# Mutating a nanobody against a putative pterin-4-alpha-carbinolamine dehydratase

The target is a putative pterin-4-alpha-carbinolamine dehydratase from Limnohabitans.

Target sequence: MRAEKLNAAQIQEAVAKLDAWTLDTDTNTIEKTWTFDSFPTAMAFFAQAGALAERLDHHPEFLSTYTRMRVRLWTHDVNGLTHLDFELATAIDHLVATEFSQRVRSTEPPCA

Starting nanobody, numbered sequentially along the chain: EVQLVESGGGLVQPGGSLTLSCAASGFTSRRVLMAWYRQAPGKKRELVAGIDSFGVTIYMDSVKGRFTISRDNAKNSVYLQMNSLRAEDTAVYYCAAFEFPGFEPEIYWGQGTLVTVSS

This is the structural model for those sequences.
Amino acid sequence: MRAEKLNAAQIQEAVAKLDAWTLDTDTNTIEKTWTFDSFPTAMAFFAQAGALAERLDHHPEFLSTYTRMRVRLWTHDVNGLTHLDFELATAIDHLVATEFSQRVRSTEPPCA
Amino acid sequence: EVQLVESGGGLVQPGGSLTLSCAASGFTSRRVLMAWYRQAPGKKRELVAGIDSFGVTIYMDSVKGRFTISRDNAKNSVYLQMNSLRAEDTAVYYCAAFEFPGFEPEIYWGQGTLVTVSS
């Protein structure tokens, strides 16, 4: 079944359940940034998050500055957010918590 | 033995385009992340773009929209299409490969190819 574009109330509820992901209403995207302890660790994160995204058939945008990794999610088909974006966000948080917790130096959301 | 051989560097004018190629061999794993790095004089080596075995890509912010990484798994080759080049893109560009036999990566580097953007 094809995912439906979420409305503003649904998005606000879903974002409120996430840990430190931020919503950009101008682009209808959510994003989170981690700073890892080393560049090899950041690339290990990219490789594992990419494999996870492939298994869920839903791919984020990855951006990098040194050991900082920024992940942005949206659903291209509907040019907005769907439940798949929030499922992947949750799965990535779990990956970090289970495989990278001792290697994260900071989680830097844009603003509270 | 893993070997990475870059080609395609050279002198180009601002606003111009250039394609870098990296031929790779000797991997023991099918799950290899390929990447391009660059190092300008007096600066740290920095990631430019990377691509995993599934085709998922990562870019540094300043090159997103101008550079495109791609790979040909049959040829074990990775490419970097560089468009709208600027003087600040001048650097030695290195092909890199990451194998993950366990959690810790094994990292392999090419010898580098110089890109000079100058009028």

All structures and outcomes here are computed predictions, not measurements.

## 1. Ile58Phe

Ile58Phe, in CDR2, reduces predicted target engagement relative to the starting nanobody. Neither molecule can be placed reliably on the target, so there are no contacts to explain the difference. The starting design remains the parent.

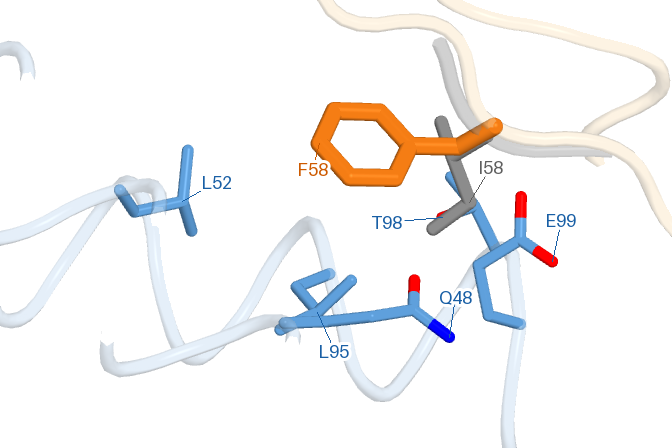
Ile58Phe near target Gln48, Leu52 and Leu95, with the parent overlaid on the mutant's pose (old side chain gray, new orange, target blue). Here and below, any dashes link polar atoms that lie close in one sampled model; the text goes by what most predictions agree on, which may be fewer bonds.

## 2. Asp52Thr

For Asp52Thr, also in CDR2, the computed result is much tighter binding. The nanobody now adopts a credible pose, with Thr52 against target Phe46. Burying a carboxylate beside an aromatic ring is probably costly, whereas threonine is neutral, compact and offers a methyl group. This mutant becomes the parent.

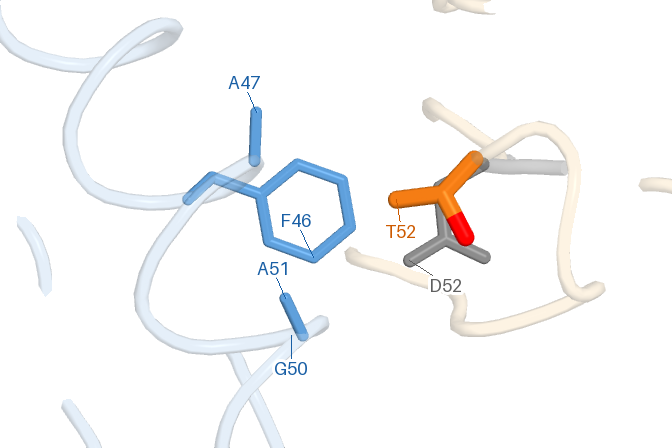
Asp52Thr beside target Phe46, Ala47, Gly50 and Ala51.

## 3. Phe98Tyr

Phe98Tyr, in CDR3, amounts to a large predicted setback. Phe98 touches target Phe39 and Met43, but tyrosine keeps only Met43. Nanobody Ile107 also loses target Phe39, and nanobody Lys44 loses target Tyr66. The added hydroxyl seems poorly suited to this greasy patch.

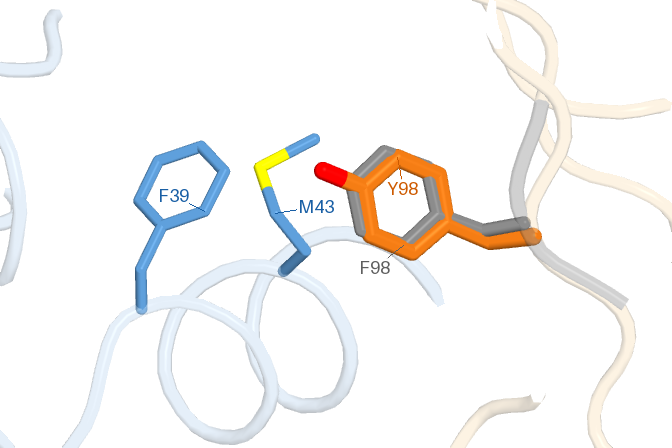
Phe98Tyr with target Phe39 and Met43.

## 4. Pro105Val

Checked in silico, Pro105Val looks like a severe downgrade. The parent's CDR3 proline rests on target Pro40, while the mutant has no dependable binding mode. Proline restricts the backbone, so replacing it may loosen a useful loop shape.

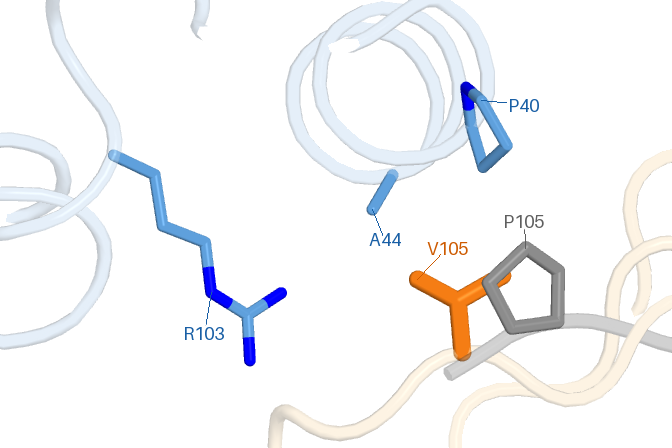
Pro105Val near target Pro40, Ala44 and Arg103.

## 5. Phe100Leu

Phe100Leu, in CDR3, sharply reduces predicted engagement. The phenyl ring covers target Ala44 and Ala47, whereas leucine reaches only Ala44, and nanobody Phe103 comes off target Arg103. Two alanines a helical turn apart probably present a shallow surface that a broad ring covers better.

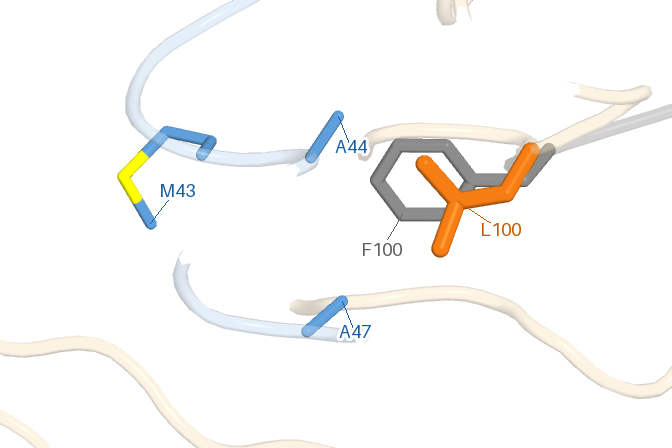
Phe100Leu against target Met43, Ala44 and Ala47.

## 6. Thr52Tyr

Computed binding for Thr52Tyr is far weaker. Threonine sits against target Phe46, but with tyrosine no convincing complex forms. Taken with the original aspartate, this suggests that position 52 needs to be small as well as uncharged.

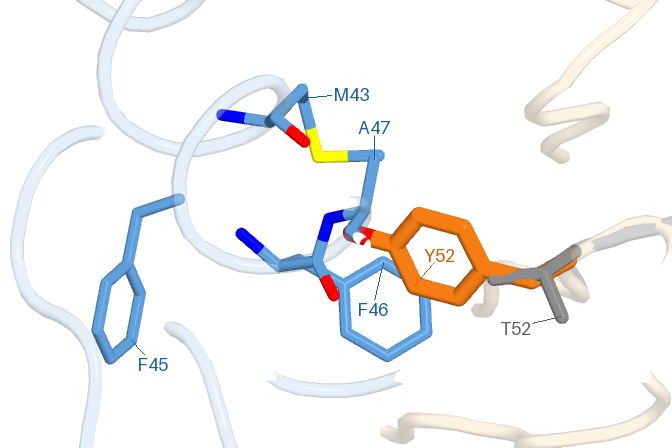
Thr52Tyr laid onto the parent's pose, with target Met43, Phe45, Phe46 and Ala47.

## 7. Pro105Phe

The prediction for Pro105Phe is a major setback. The proline that meets target Pro40 is gone, and the nanobody's placement becomes uncertain. A larger hydrophobic surface apparently cannot stand in for proline's compact ring and constrained backbone.

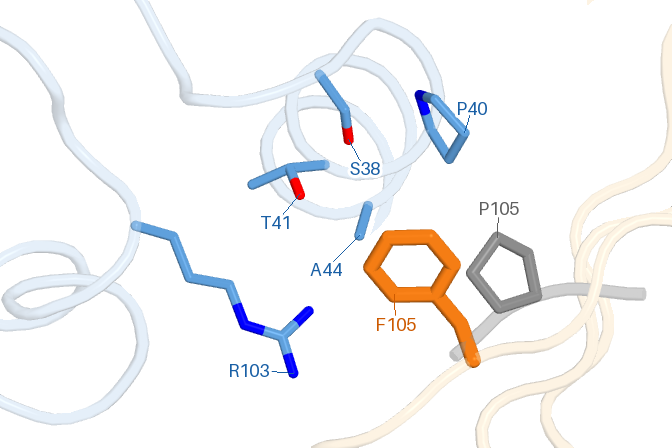
Pro105Phe near target Ser38, Pro40, Thr41 and Ala44.

## 8. Ile58Tyr

In silico, Ile58Tyr looks like a steep downgrade. Ile58 nestles between helical Phe46 and strand residues Phe62, Leu63, Ser64 and Met69 of the target. The mutant no longer docks reliably, plausibly because a long, rigid phenol does not fit there.

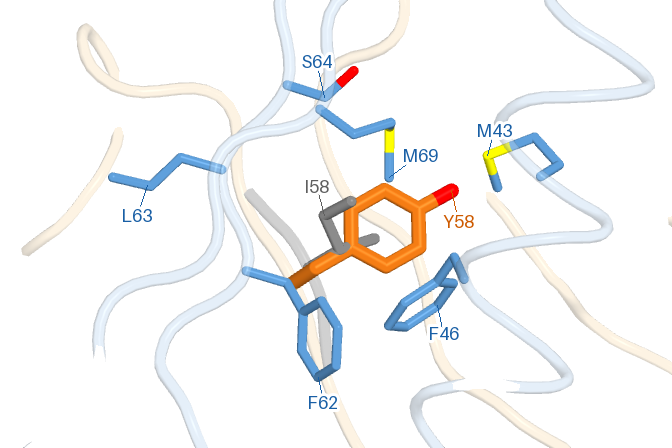
Ile58Tyr laid onto the parent's pose, among target Phe46, Phe62, Ser64 and Met69.

## 9. Ile58Phe

Ile58Phe, now in the Thr52 background, greatly reduces predicted engagement. Isoleucine's packing between the target's helix and strands again gives way to an uncertain pose. Since phenylalanine has no hydroxyl, the ring's bulk is the likelier problem for both aromatics.

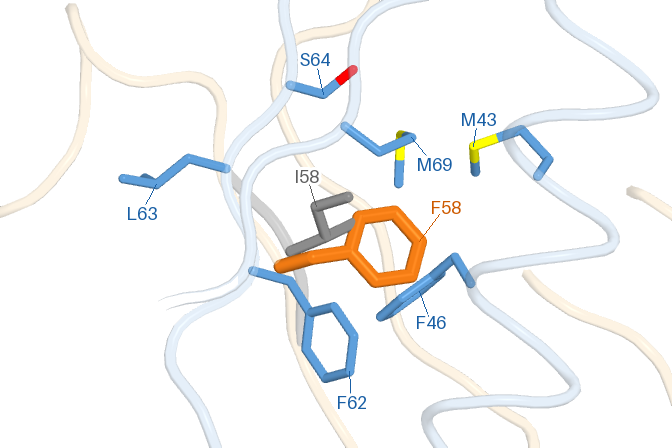
Ile58Phe laid onto the parent's pose, among target Phe46, Phe62, Leu63 and Met69.

## 10. Pro105Ile

For Pro105Ile, computed binding is much weaker. Where the parent contacts target Pro40, the mutant offers no trustworthy interface to inspect. Isoleucine, like valine, supplies a branched hydrocarbon but presumably cannot hold CDR3 as proline does.

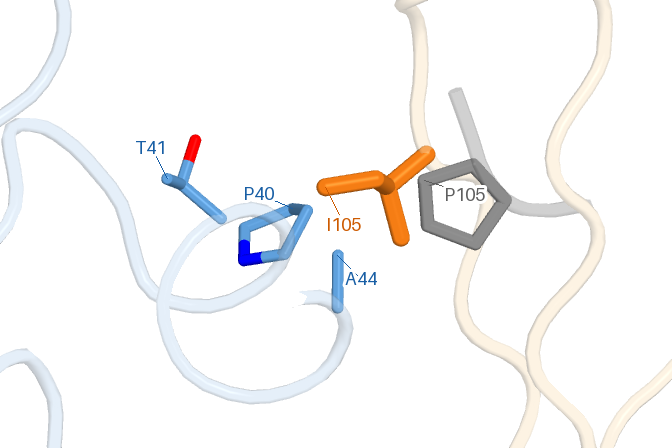
Pro105Ile near target Pro40, Thr41 and Ala44.

## 11. Ile58Met

Ile58Met comes out as a predicted setback. Methionine keeps target Phe46, Phe62, Ser64 and Met69 but trades Leu63 for Met43. Nanobody Val56 and Lys44 also lose target Phe46 and Tyr66, respectively. A flexible chain seems easier to accommodate than a ring, without reproducing isoleucine's branched fit.

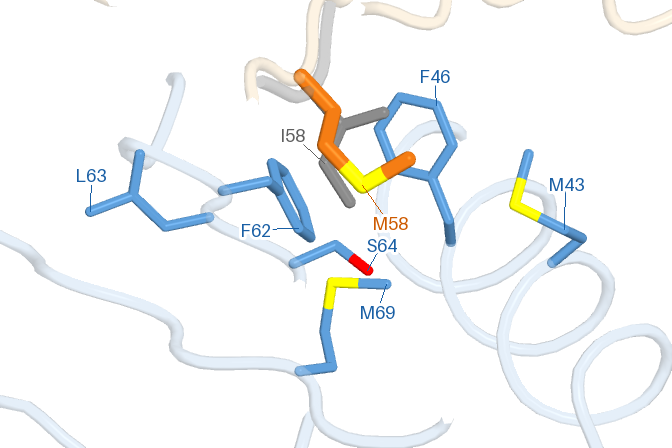
Ile58Met among target Met43, Phe46, Phe62, Leu63 and Met69.

## 12. Leu33Val

Modelled in CDR1, Leu33Val looks like an upgrade. Leucine touches target Met43, Phe46 and Ala47, and valine retains the last two. The lost contact does not itself explain the gain, though a shorter side chain may let the target helix seat more comfortably. This mutant, carrying Asp52Thr + Leu33Val, becomes the parent.

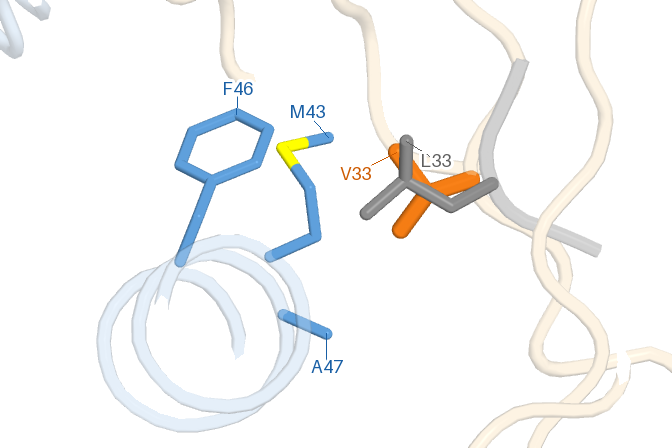
Leu33Val beside target Met43, Phe46 and Ala47.

## 13. Pro105Val

On the new parent, Pro105Val strongly reduces predicted engagement. This time a pose survives, and valine still touches target Pro40. However, nanobody Glu104 loses its salt bridge to target Arg103, and framework Trp109 leaves target Phe39. That supports the idea that proline positions its neighbours.

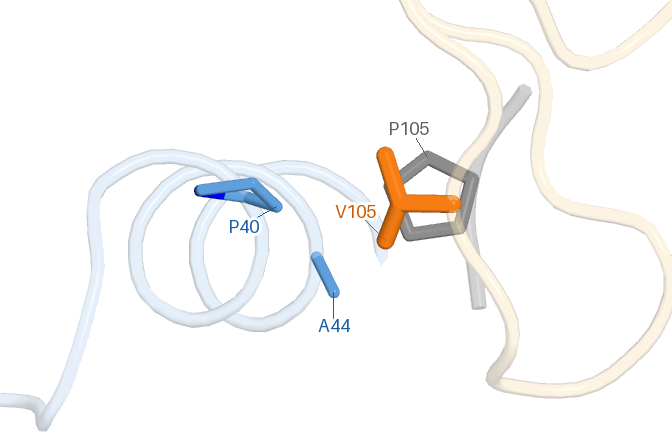
Pro105Val with target Pro40 and Ala44.

## 14. Val56Ser

Val56Ser, in CDR2, gives far weaker computed binding. Valine spans target Phe46 and Phe62, while serine keeps only Phe46. A small polar side chain probably leaves this aromatic pair poorly covered.

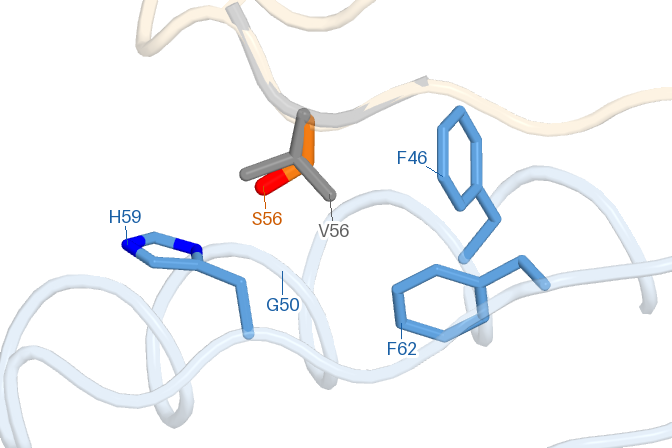
Val56Ser near target Phe46, Gly50, His59 and Phe62.

## 15. Glu104Arg

The prediction for Glu104Arg is a setback. The CDR3 glutamate forms a salt bridge with target Arg103, and the mutation puts a positive charge beside that same arginine. Exchanging attraction for repulsion is the likely cost.

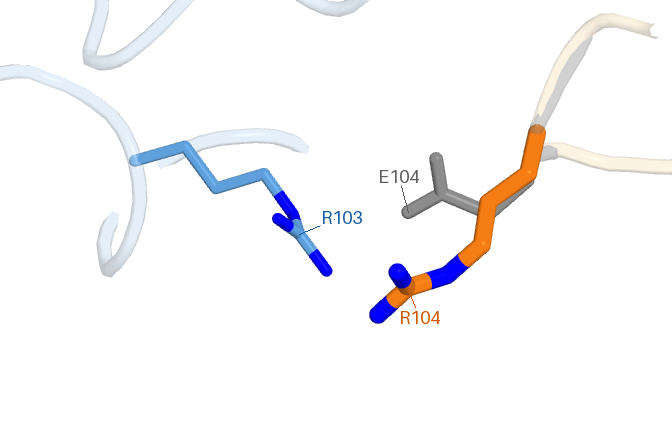
Glu104Arg beside target Arg103.

## 16. Gly50Lys

Checked computationally, Gly50Lys looks like a major downgrade. This CDR2 glycine only grazes target Phe46, yet with lysine the nanobody finds no reliable placement. The light contact probably marks a close approach with no room for a long, charged side chain.

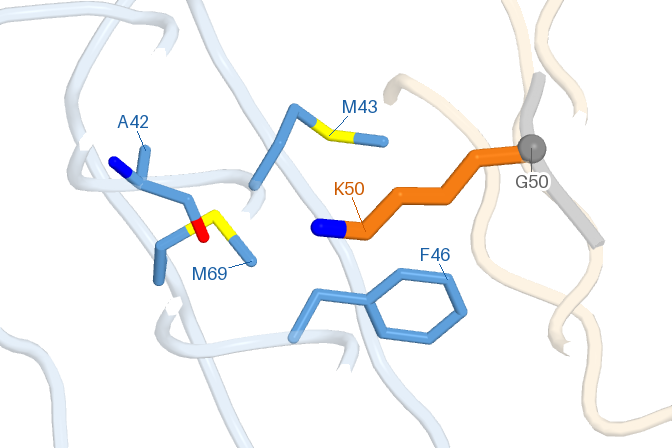
Gly50Lys laid onto the parent's pose, with target Ala42, Met43, Phe46 and Met69.

## 17. Phe100Leu

In the Val33 background, Phe100Leu greatly reduces predicted engagement. Leucine again holds target Ala44 and gives up Ala47, while this time nanobody Ile107 loses target Phe39. The Ala47 loss is common to both backgrounds, pointing to the ring's reach as the useful feature.

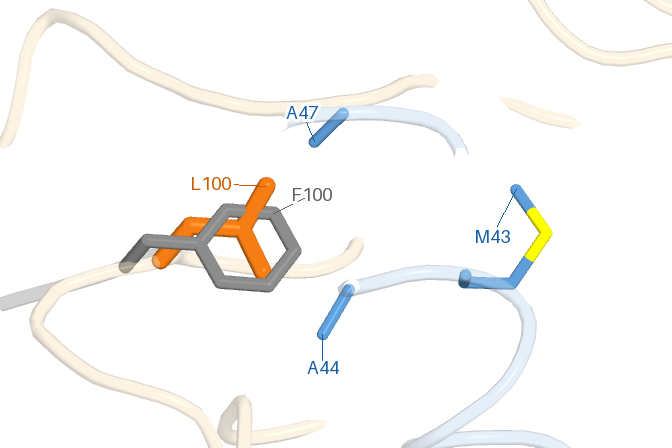
Phe100Leu with target Met43, Ala44 and Ala47.

## What the target wants from a binder

The best design is mutant 12, Leu33Val + Asp52Thr. It is predicted to bind far better than the start, with moderate confidence in the modelled interface.

Final sequence: EVQLVESGGGLVQPGGSLTLSCAASGFTSRRVVMAWYRQAPGKKRELVAGITSFGVTIYMDSVKGRFTISRDNAKNSVYLQMNSLRAEDTAVYYCAAFEFPGFEPEIYWGQGTLVTVSS

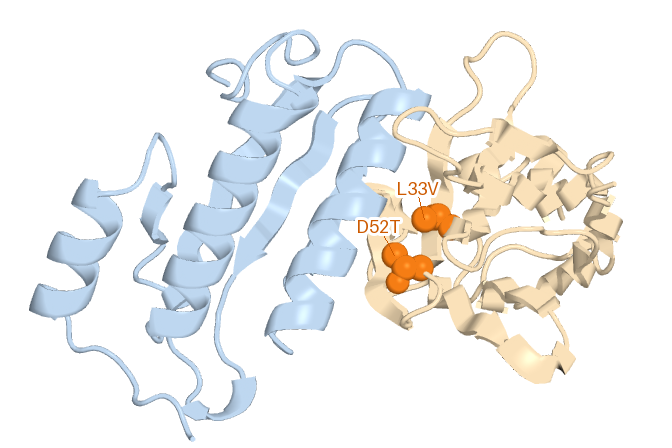
The final complex, with the target pale blue, the nanobody pale orange and the Leu33Val + Asp52Thr side chains as orange spheres.

The predictions favor compact, uncharged side chains around target Phe46: valine at nanobody positions 33 and 56, threonine at 52 and isoleucine at 58, with glycine left at 50. Along the same target helix, they favor CDR3 phenylalanines at 98, over Phe39 and Met43, and at 100, over Ala44 and Ala47. Proline is preferred at 105, against target Pro40, and glutamate at 104, opposite target Arg103.

In the model, nanobody Tyr59 also makes backbone hydrogen bonds to target Phe62 and Ser64, while framework Asp61 and Lys64 form salt bridges with target Arg70 and Glu61, respectively. No mutant tests these directly.

The predictions disfavor aromatic bulk at nanobody positions 52 and 58, charge at 50 and 52, added hydroxyls at 56 and 98, a shorter reach at 100, a positive charge at 104 and the loss of proline at 105. On this largely hydrophobic surface, fit appears to matter more than added bulk.